The binder, a nanobody, covers a largely helical face of a bacterial acyl carrier protein, where exposed hydrophobic side chains lie among serines and acidic residues. All complexes described here are models, and every binding outcome is a prediction drawn from them rather than a measurement.

Target sequence: MKEIILSILLSIRPEAEFKQSVNFLEDGYLDSFDIIILVSELEKEFNILIPGEQVSPENFMNISTIVSLLDSLINK

Starting nanobody: QVKLEESGGGLVQAGGSLRLSCAASGRGFSLYSMGWFRQTPGKERELVAAIRAGGDRTHYADSVKGRFTISRDNAKSTVYLQMNSLKPEDTAVYYCAALRDTSLRLYWGPGTQVTVSS

Here is the predicted structure of the unmutated complex.
Amino acid sequence: MKEIILSILLSIRPEAEFKQSVNFLEDGYLDSFDIIILVSELEKEFNILIPGEQVSPENFMNISTIVSLLDSLINK
Amino acid sequence: QVKLEESGGGLVQAGGSLRLSCAASGRGFSLYSMGWFRQTPGKERELVAAIRAGGDRTHYADSVKGRFTISRDNAKSTVYLQMNSLKPEDTAVYYCAALRDTSLRLYWGPGTQVTVSS
């Protein structure tokens, strides 16, 4: 799962060091435009629907928080 | 904080054109990145196009590149999707979406139906 998420992130921002970041938003690696694209790519890859209220800084700040969000939506 | 309402959908023949509008009510439209998604029954929704808050970046799905154009008018608090060379495969409900950096909460409109007949 983490490797797939990293591949998606690099397709959006190839210059960013996502693996080393604990907060993508604070480090300036993603903005709201990038998050729209990321949501779409995650929904397509994992065949899920991410509710709008689940799109938040807490859920999207790093790879580990994205994994936790996806696990909760897949294993529901 | 923001309410979105799509318009401009309808029935059109293949090869035709439509322009969708998404009117935003609420403050700070210029701070929102905007997107158009579409969904057909039985399929996951897909991002069609996105435009950054400043209007300086756009993104398109490969399936619509060269045919669709996203734009925004901050004075009218409106985002547009110009759809040209429409195909039956473009038939879907089209949803407007909005997101800003500070909250990241993703807002959706109720959707507008686009039907392309052969």

Numbering is sequential along each chain, not by an antibody scheme. At the start, the binder's CDR1 and CDR2 gather around target F33, its framework lies over target I36, I37 and S40, and CDR3 stretches from target S32 to P57. Mutations are always in the binder, and each design is built on and compared with the running best, initially this starting sequence.

The first design is D101S, in CDR3, where the aspartate hydrogen-bonds to both the side chain and backbone of target S32. The mutation is predicted to be harmless but no improvement, and is not kept. Serine retains the side-chain bond, suggesting that a small polar group can stand in for the charge.

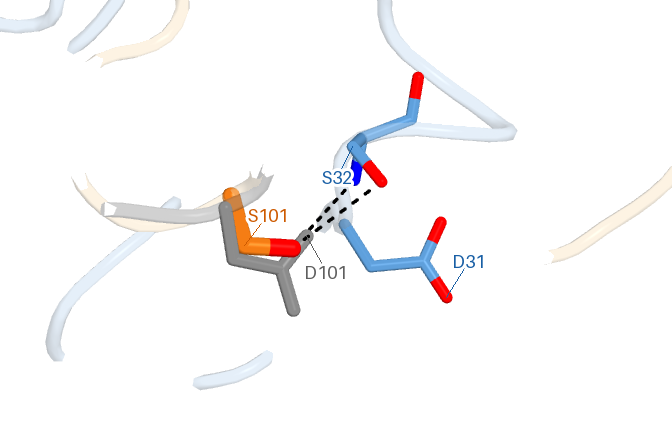
D101S beside target D31 and S32, with the old side chain gray, the new one orange and target residues blue. The close-ups each come from a single predicted structure, whose polar contacts are dashed; the text follows the consensus of the predictions, so the two can differ.

The second design combines D101S with L99S and T102G. Binder L99 rests against target S32, I35 and I36, while T102 grazes target P57. Predicted affinity is higher, and this becomes the running best. S99 gives up I35 and S101 only brushes S32, but binder L104 gains a backbone hydrogen bond with target S56. Smaller residues may let CDR3 settle differently, though no single mutation can be credited.

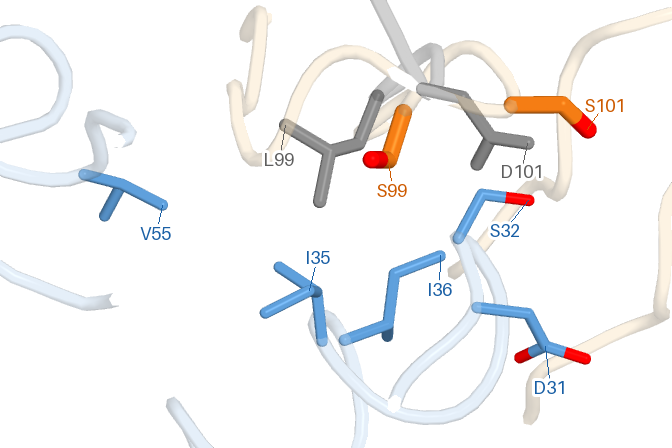
L99S and D101S with target D31, S32, I35, I36 and V55.

Next come A50F and R52W in CDR2. Both original residues touch target F33, and R52 also forms a salt bridge with target D31. This design is predicted to bind far more weakly and has no reliable docked arrangement. The aromatic rings probably crowd F33, and tryptophan cannot replace the salt bridge.

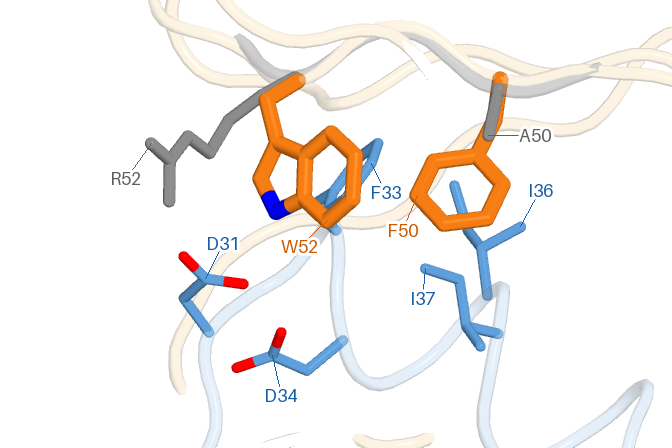
R52W and A50F overlaid on the earlier pose, with target D31, F33, D34, I36 and I37.

A50V is then paired with G102M, replacing the alanine against target F33 and a glycine that skims target L25. The pair is expected to reduce affinity sharply. The binder again cannot be placed with confidence; even valine may be too large at 50, although methionine could also disturb CDR3.

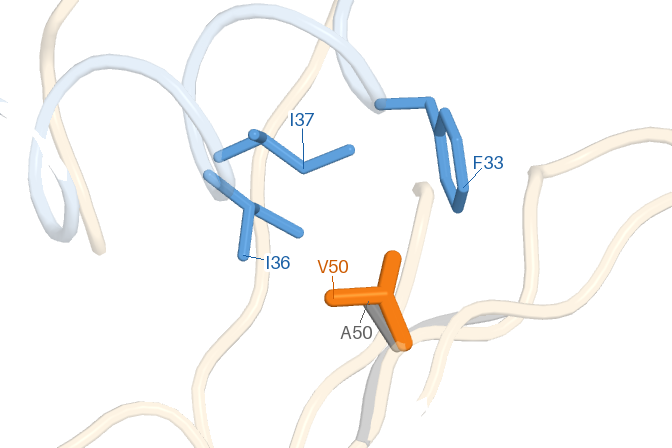
A50V overlaid on the earlier pose, with target F33, I36 and I37.

In CDR1, L31I and M34I alter residues that only graze target S32 and I36, respectively. Predicted affinity is lower. Both isoleucines stay marginal, and binder S99 loses touch with I36. The contacts explain little, so the effect may come through loop shape.

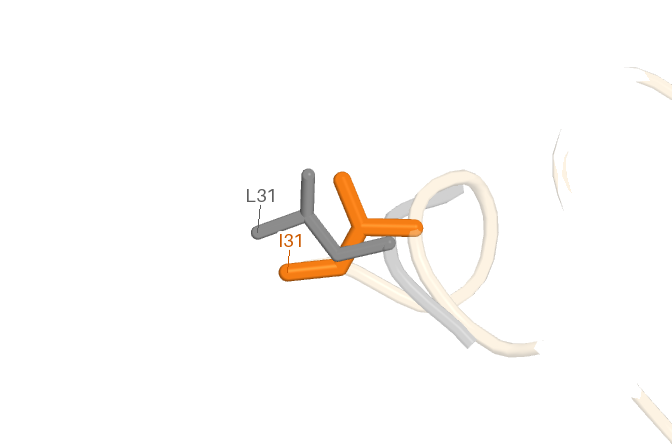
L31I, with no target residue near enough to draw.

L104F and L106V change two CDR3 leucines, the first lying against target L25, P57 and F60, the second against target V39 and V55. The design is predicted to bind more weakly. F104 additionally reaches target F24, L30 and I35, while V106 loses V39. Either the ring fits poorly despite its reach, or the shorter valine costs more than the ring gains.

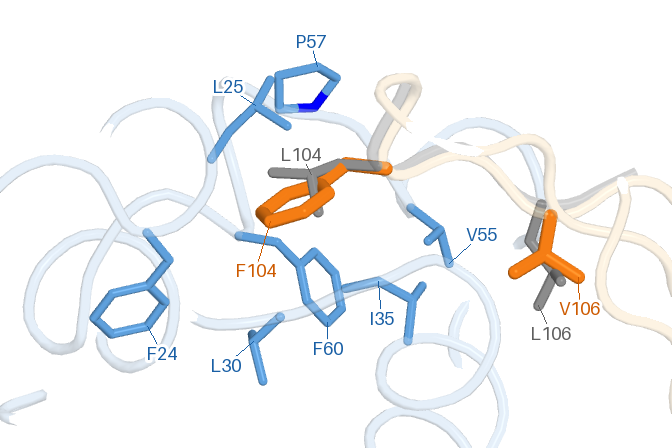
L104F and L106V among target F24, L25, L30, I35, V55, P57 and F60.

The seventh design introduces M34L and S101N, at residues in faint contact with target I36 and S32, respectively. Together they are expected to enhance affinity, and both enter the running best. L34 remains peripheral, whereas N101 hydrogen-bonds to the side chain and backbone of S32. The amide plausibly restores aspartate's bonding without placing a negative charge near target D31, but its effect is not isolated.

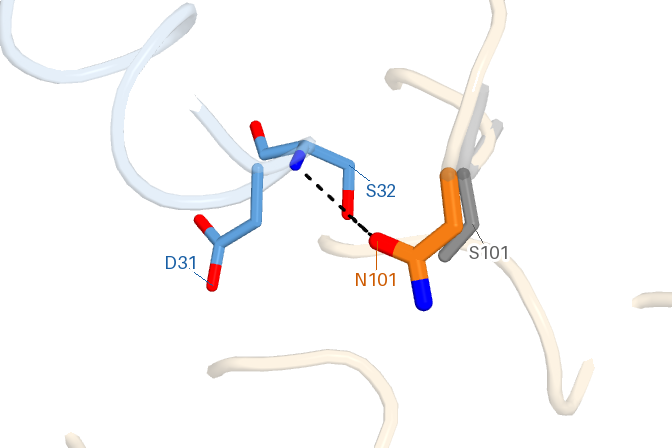
S101N beside target D31 and S32.

A53P and S99L follow, replacing an alanine that brushes target S32 and a serine that rests on it. The combination is predicted to be harmful. P53 makes no lasting contact. L99 reaches target I35 and I36, but binder N101 loses its bond to the S32 side chain and L104 its backbone bond with target S56, suggesting that the added bulk displaces CDR3.

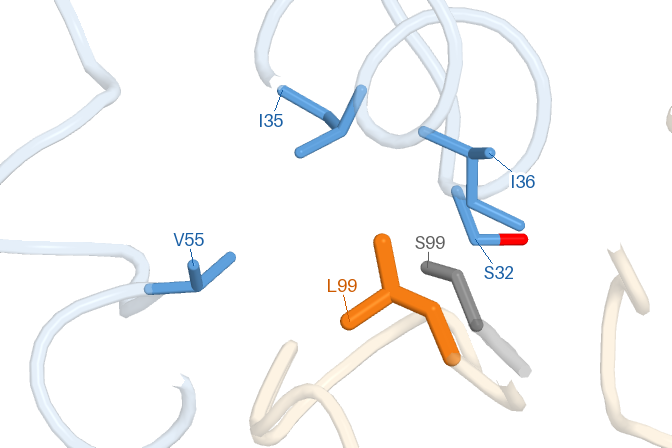
S99L with target S32, I35, I36 and V55.

The next design carries S33N and L34Y. Binder S33 hydrogen-bonds to target S32 and the backbone of target F33, while L34 hardly meets target I36. Predicted affinity is much lower. N33 keeps the S32 bond but loses the backbone one, and binder H59 leaves F33. Asparagine may be too long for this snug site, or tyrosine, still barely in contact, may strain the nanobody's core.

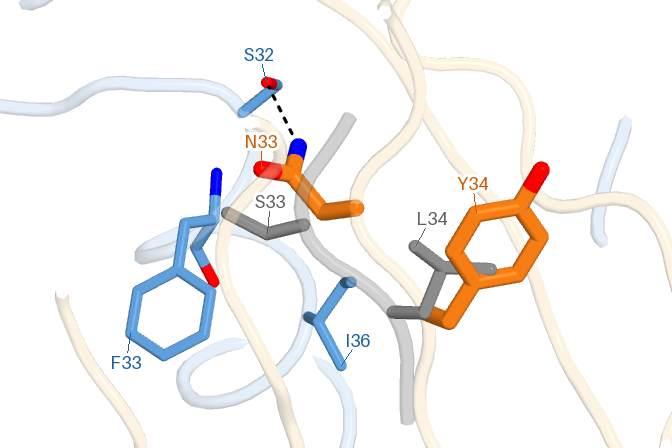
S33N and L34Y near target S32, F33 and I36.

N101S and R105P replace the asparagine bonded to target S32 and an arginine lying along target S56 and P57. This design is predicted to bind more weakly. S101 holds only the S32 backbone, P105 skims target G52 and V55, and binder L104's backbone bond with S56 disappears. Proline, rigid and lacking a backbone NH, probably suits this stretch poorly.

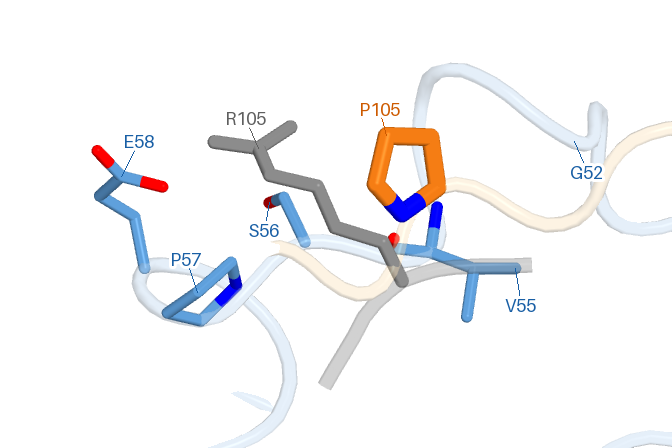
R105P with target G52, V55, S56, P57 and E58.

L34R, G35P and G102S act on lightly engaged residues, the first two near target I36 and the last near target L25. They are expected to reduce affinity. R34 has no stable contact and S102 grazes target P57. P35 now presses on I36, while binder F37 loses both I36 and target S40, so proline may wedge the framework away.

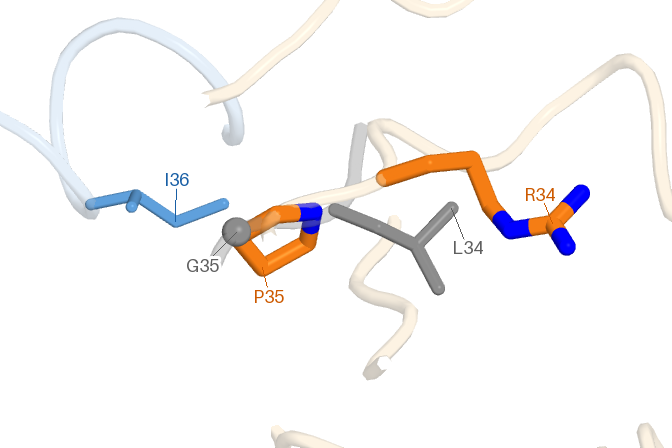
G35P and L34R near target I36.

With R100I and L106H, the starting points are an arginine hardly touching target S32 and the leucine on target V39 and V55. Predicted affinity is essentially unchanged, and the running best stays. I100 remains peripheral. H106 keeps the leucine's partners and adds target I36 and a backbone bond with target G52, gains perhaps offset by binder L104 losing its bond with target S56.

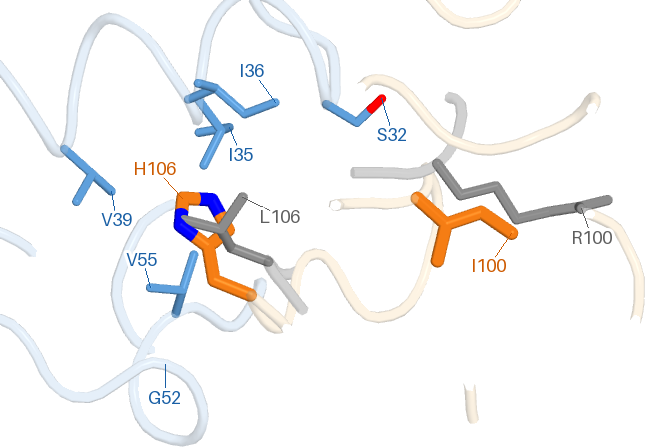
L106H and R100I with target S32, I35, I36, V39, G52 and V55.

R100S and L104R change that same peripheral arginine and the leucine nestled among target L25, I35 and P57. The pair is predicted to be harmful. S100 stays marginal, while R104 reaches target D31 and hydrogen-bonds to the backbone of target L30 but loses I35. A charged group is likely a poor trade in this hydrophobic patch.

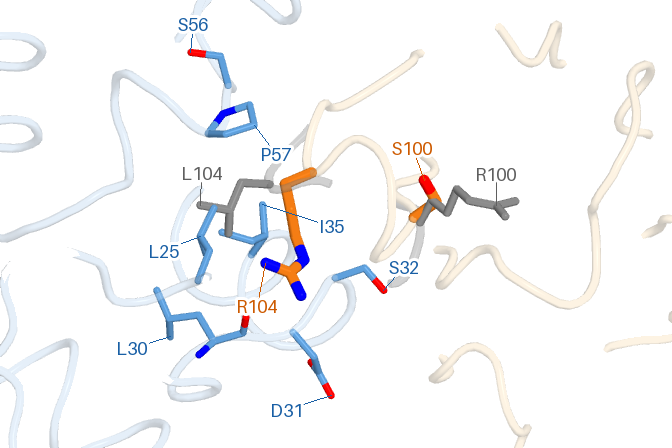
L104R and R100S with target L25, L30, D31, S32, I35, S56 and P57.

L34M, S99L and N101S revisit the leucine grazing target I36, the serine against target S32 and the asparagine bonded to S32. Predicted affinity is lower. M34 stays peripheral and L99 adds target I35 and I36, but S101 lacks the bond to the S32 backbone and binder L104 loses its bond with target S56. Extra hydrophobic contact apparently fails to repay those losses.

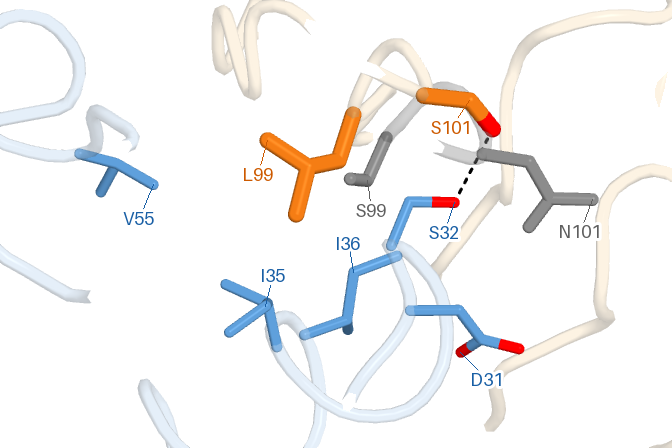
S99L and N101S with target D31, S32, I35, I36 and V55.

G54R stands alone, at a CDR2 glycine with no persistent target contact. It is predicted to bind more tightly and becomes the running best. The arginine makes no persistent contact either. Elsewhere, binder L47 gains a backbone hydrogen bond to target S40, S99 shifts from target S32 to I36, and L104 loses its bond with target S56. These shifts do not clearly explain the gain; long-range attraction to the acidic target is one possibility.

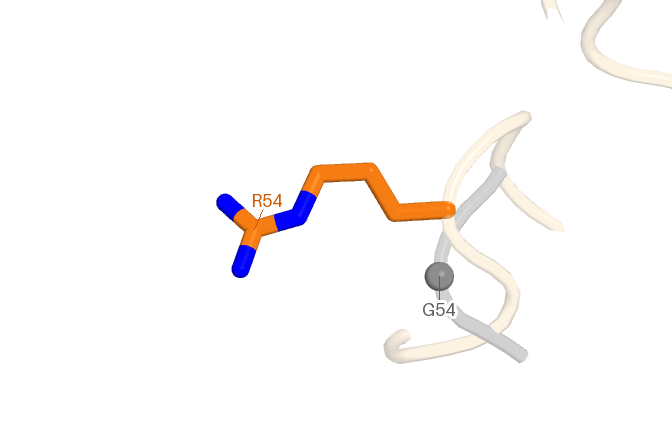
G54R, with no target residue close enough to show.

S33N returns with A50P, changing the serine bonded to target S32 and F33 and the alanine against F33. The design is expected to reduce affinity greatly, and no trustworthy pose emerges. Both positions probably have little spare room, and proline may also distort its strand.

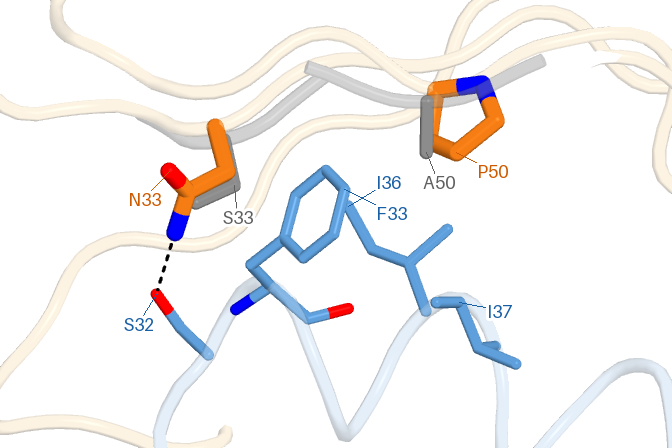
S33N and A50P overlaid on the earlier pose, with target S32, F33, I36 and I37.

S99L is then combined with R105G. The serine touches target I36, and the arginine lies against target E53 and shares a backbone bond with target V55. This design is predicted to bind more weakly. G105 keeps that bond but loses E53. L99 spreads over target S32, I35, I36 and V55, while binder L104 loses L25, S32 and I35, suggesting that the leucines compete for space.

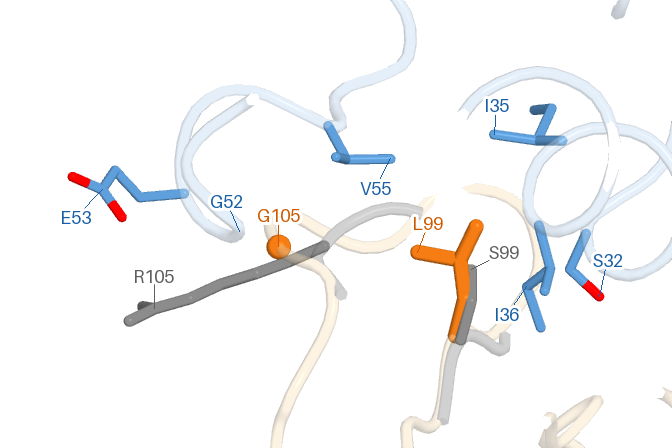
S99L and R105G with target S32, I35, I36, G52, E53 and V55.

The best design overall is the fifteenth, carrying M34L, G54R, L99S, D101N and T102G relative to the start. Its modelled interface is confident and its predicted affinity far higher.

Final nanobody: QVKLEESGGGLVQAGGSLRLSCAASGRGFSLYSLGWFRQTPGKERELVAAIRARGDRTHYADSVKGRFTISRDNAKSTVYLQMNSLKPEDTAVYYCAASRNGSLRLYWGPGTQVTVSS

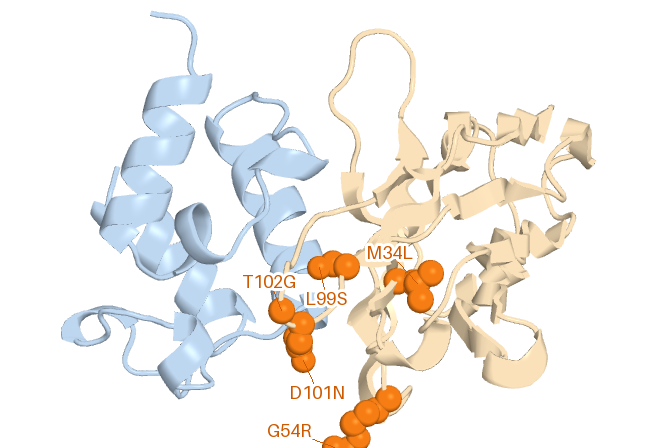
The whole final complex, with the target pale blue, the binder pale orange and side chains that differ from the start as orange spheres.

Around target S32 and F33, the predictions favor a close fit: binder S33 for hydrogen bonds, a small A50, R52 paired with target D31, and R57 and H59 against the F33 ring. The framework, unchanged throughout, supplies hydrophobic F37 and L47 over target I36 and S40, and a salt bridge from R45 to target E43.

In CDR3, they favor a small residue at 99, a hydrogen-bonding side chain such as asparagine at 101, glycine at 102 and leucine at 104 against target L25, I35 and P57. Binder R105 and L106 pair through their backbones with target V55 and G52, and histidine appears tolerated at 106. Outside direct contact, arginine is favored at 54.

The predictions argue most strongly against enlarging binder positions 33 and 50, and also against leucine at 99, arginine or phenylalanine at 104, and proline at the positions tried. These warnings rest on combined mutations, so individual blame is uncertain. Across the designs, a side chain that touches more of the target does not reliably raise predicted affinity.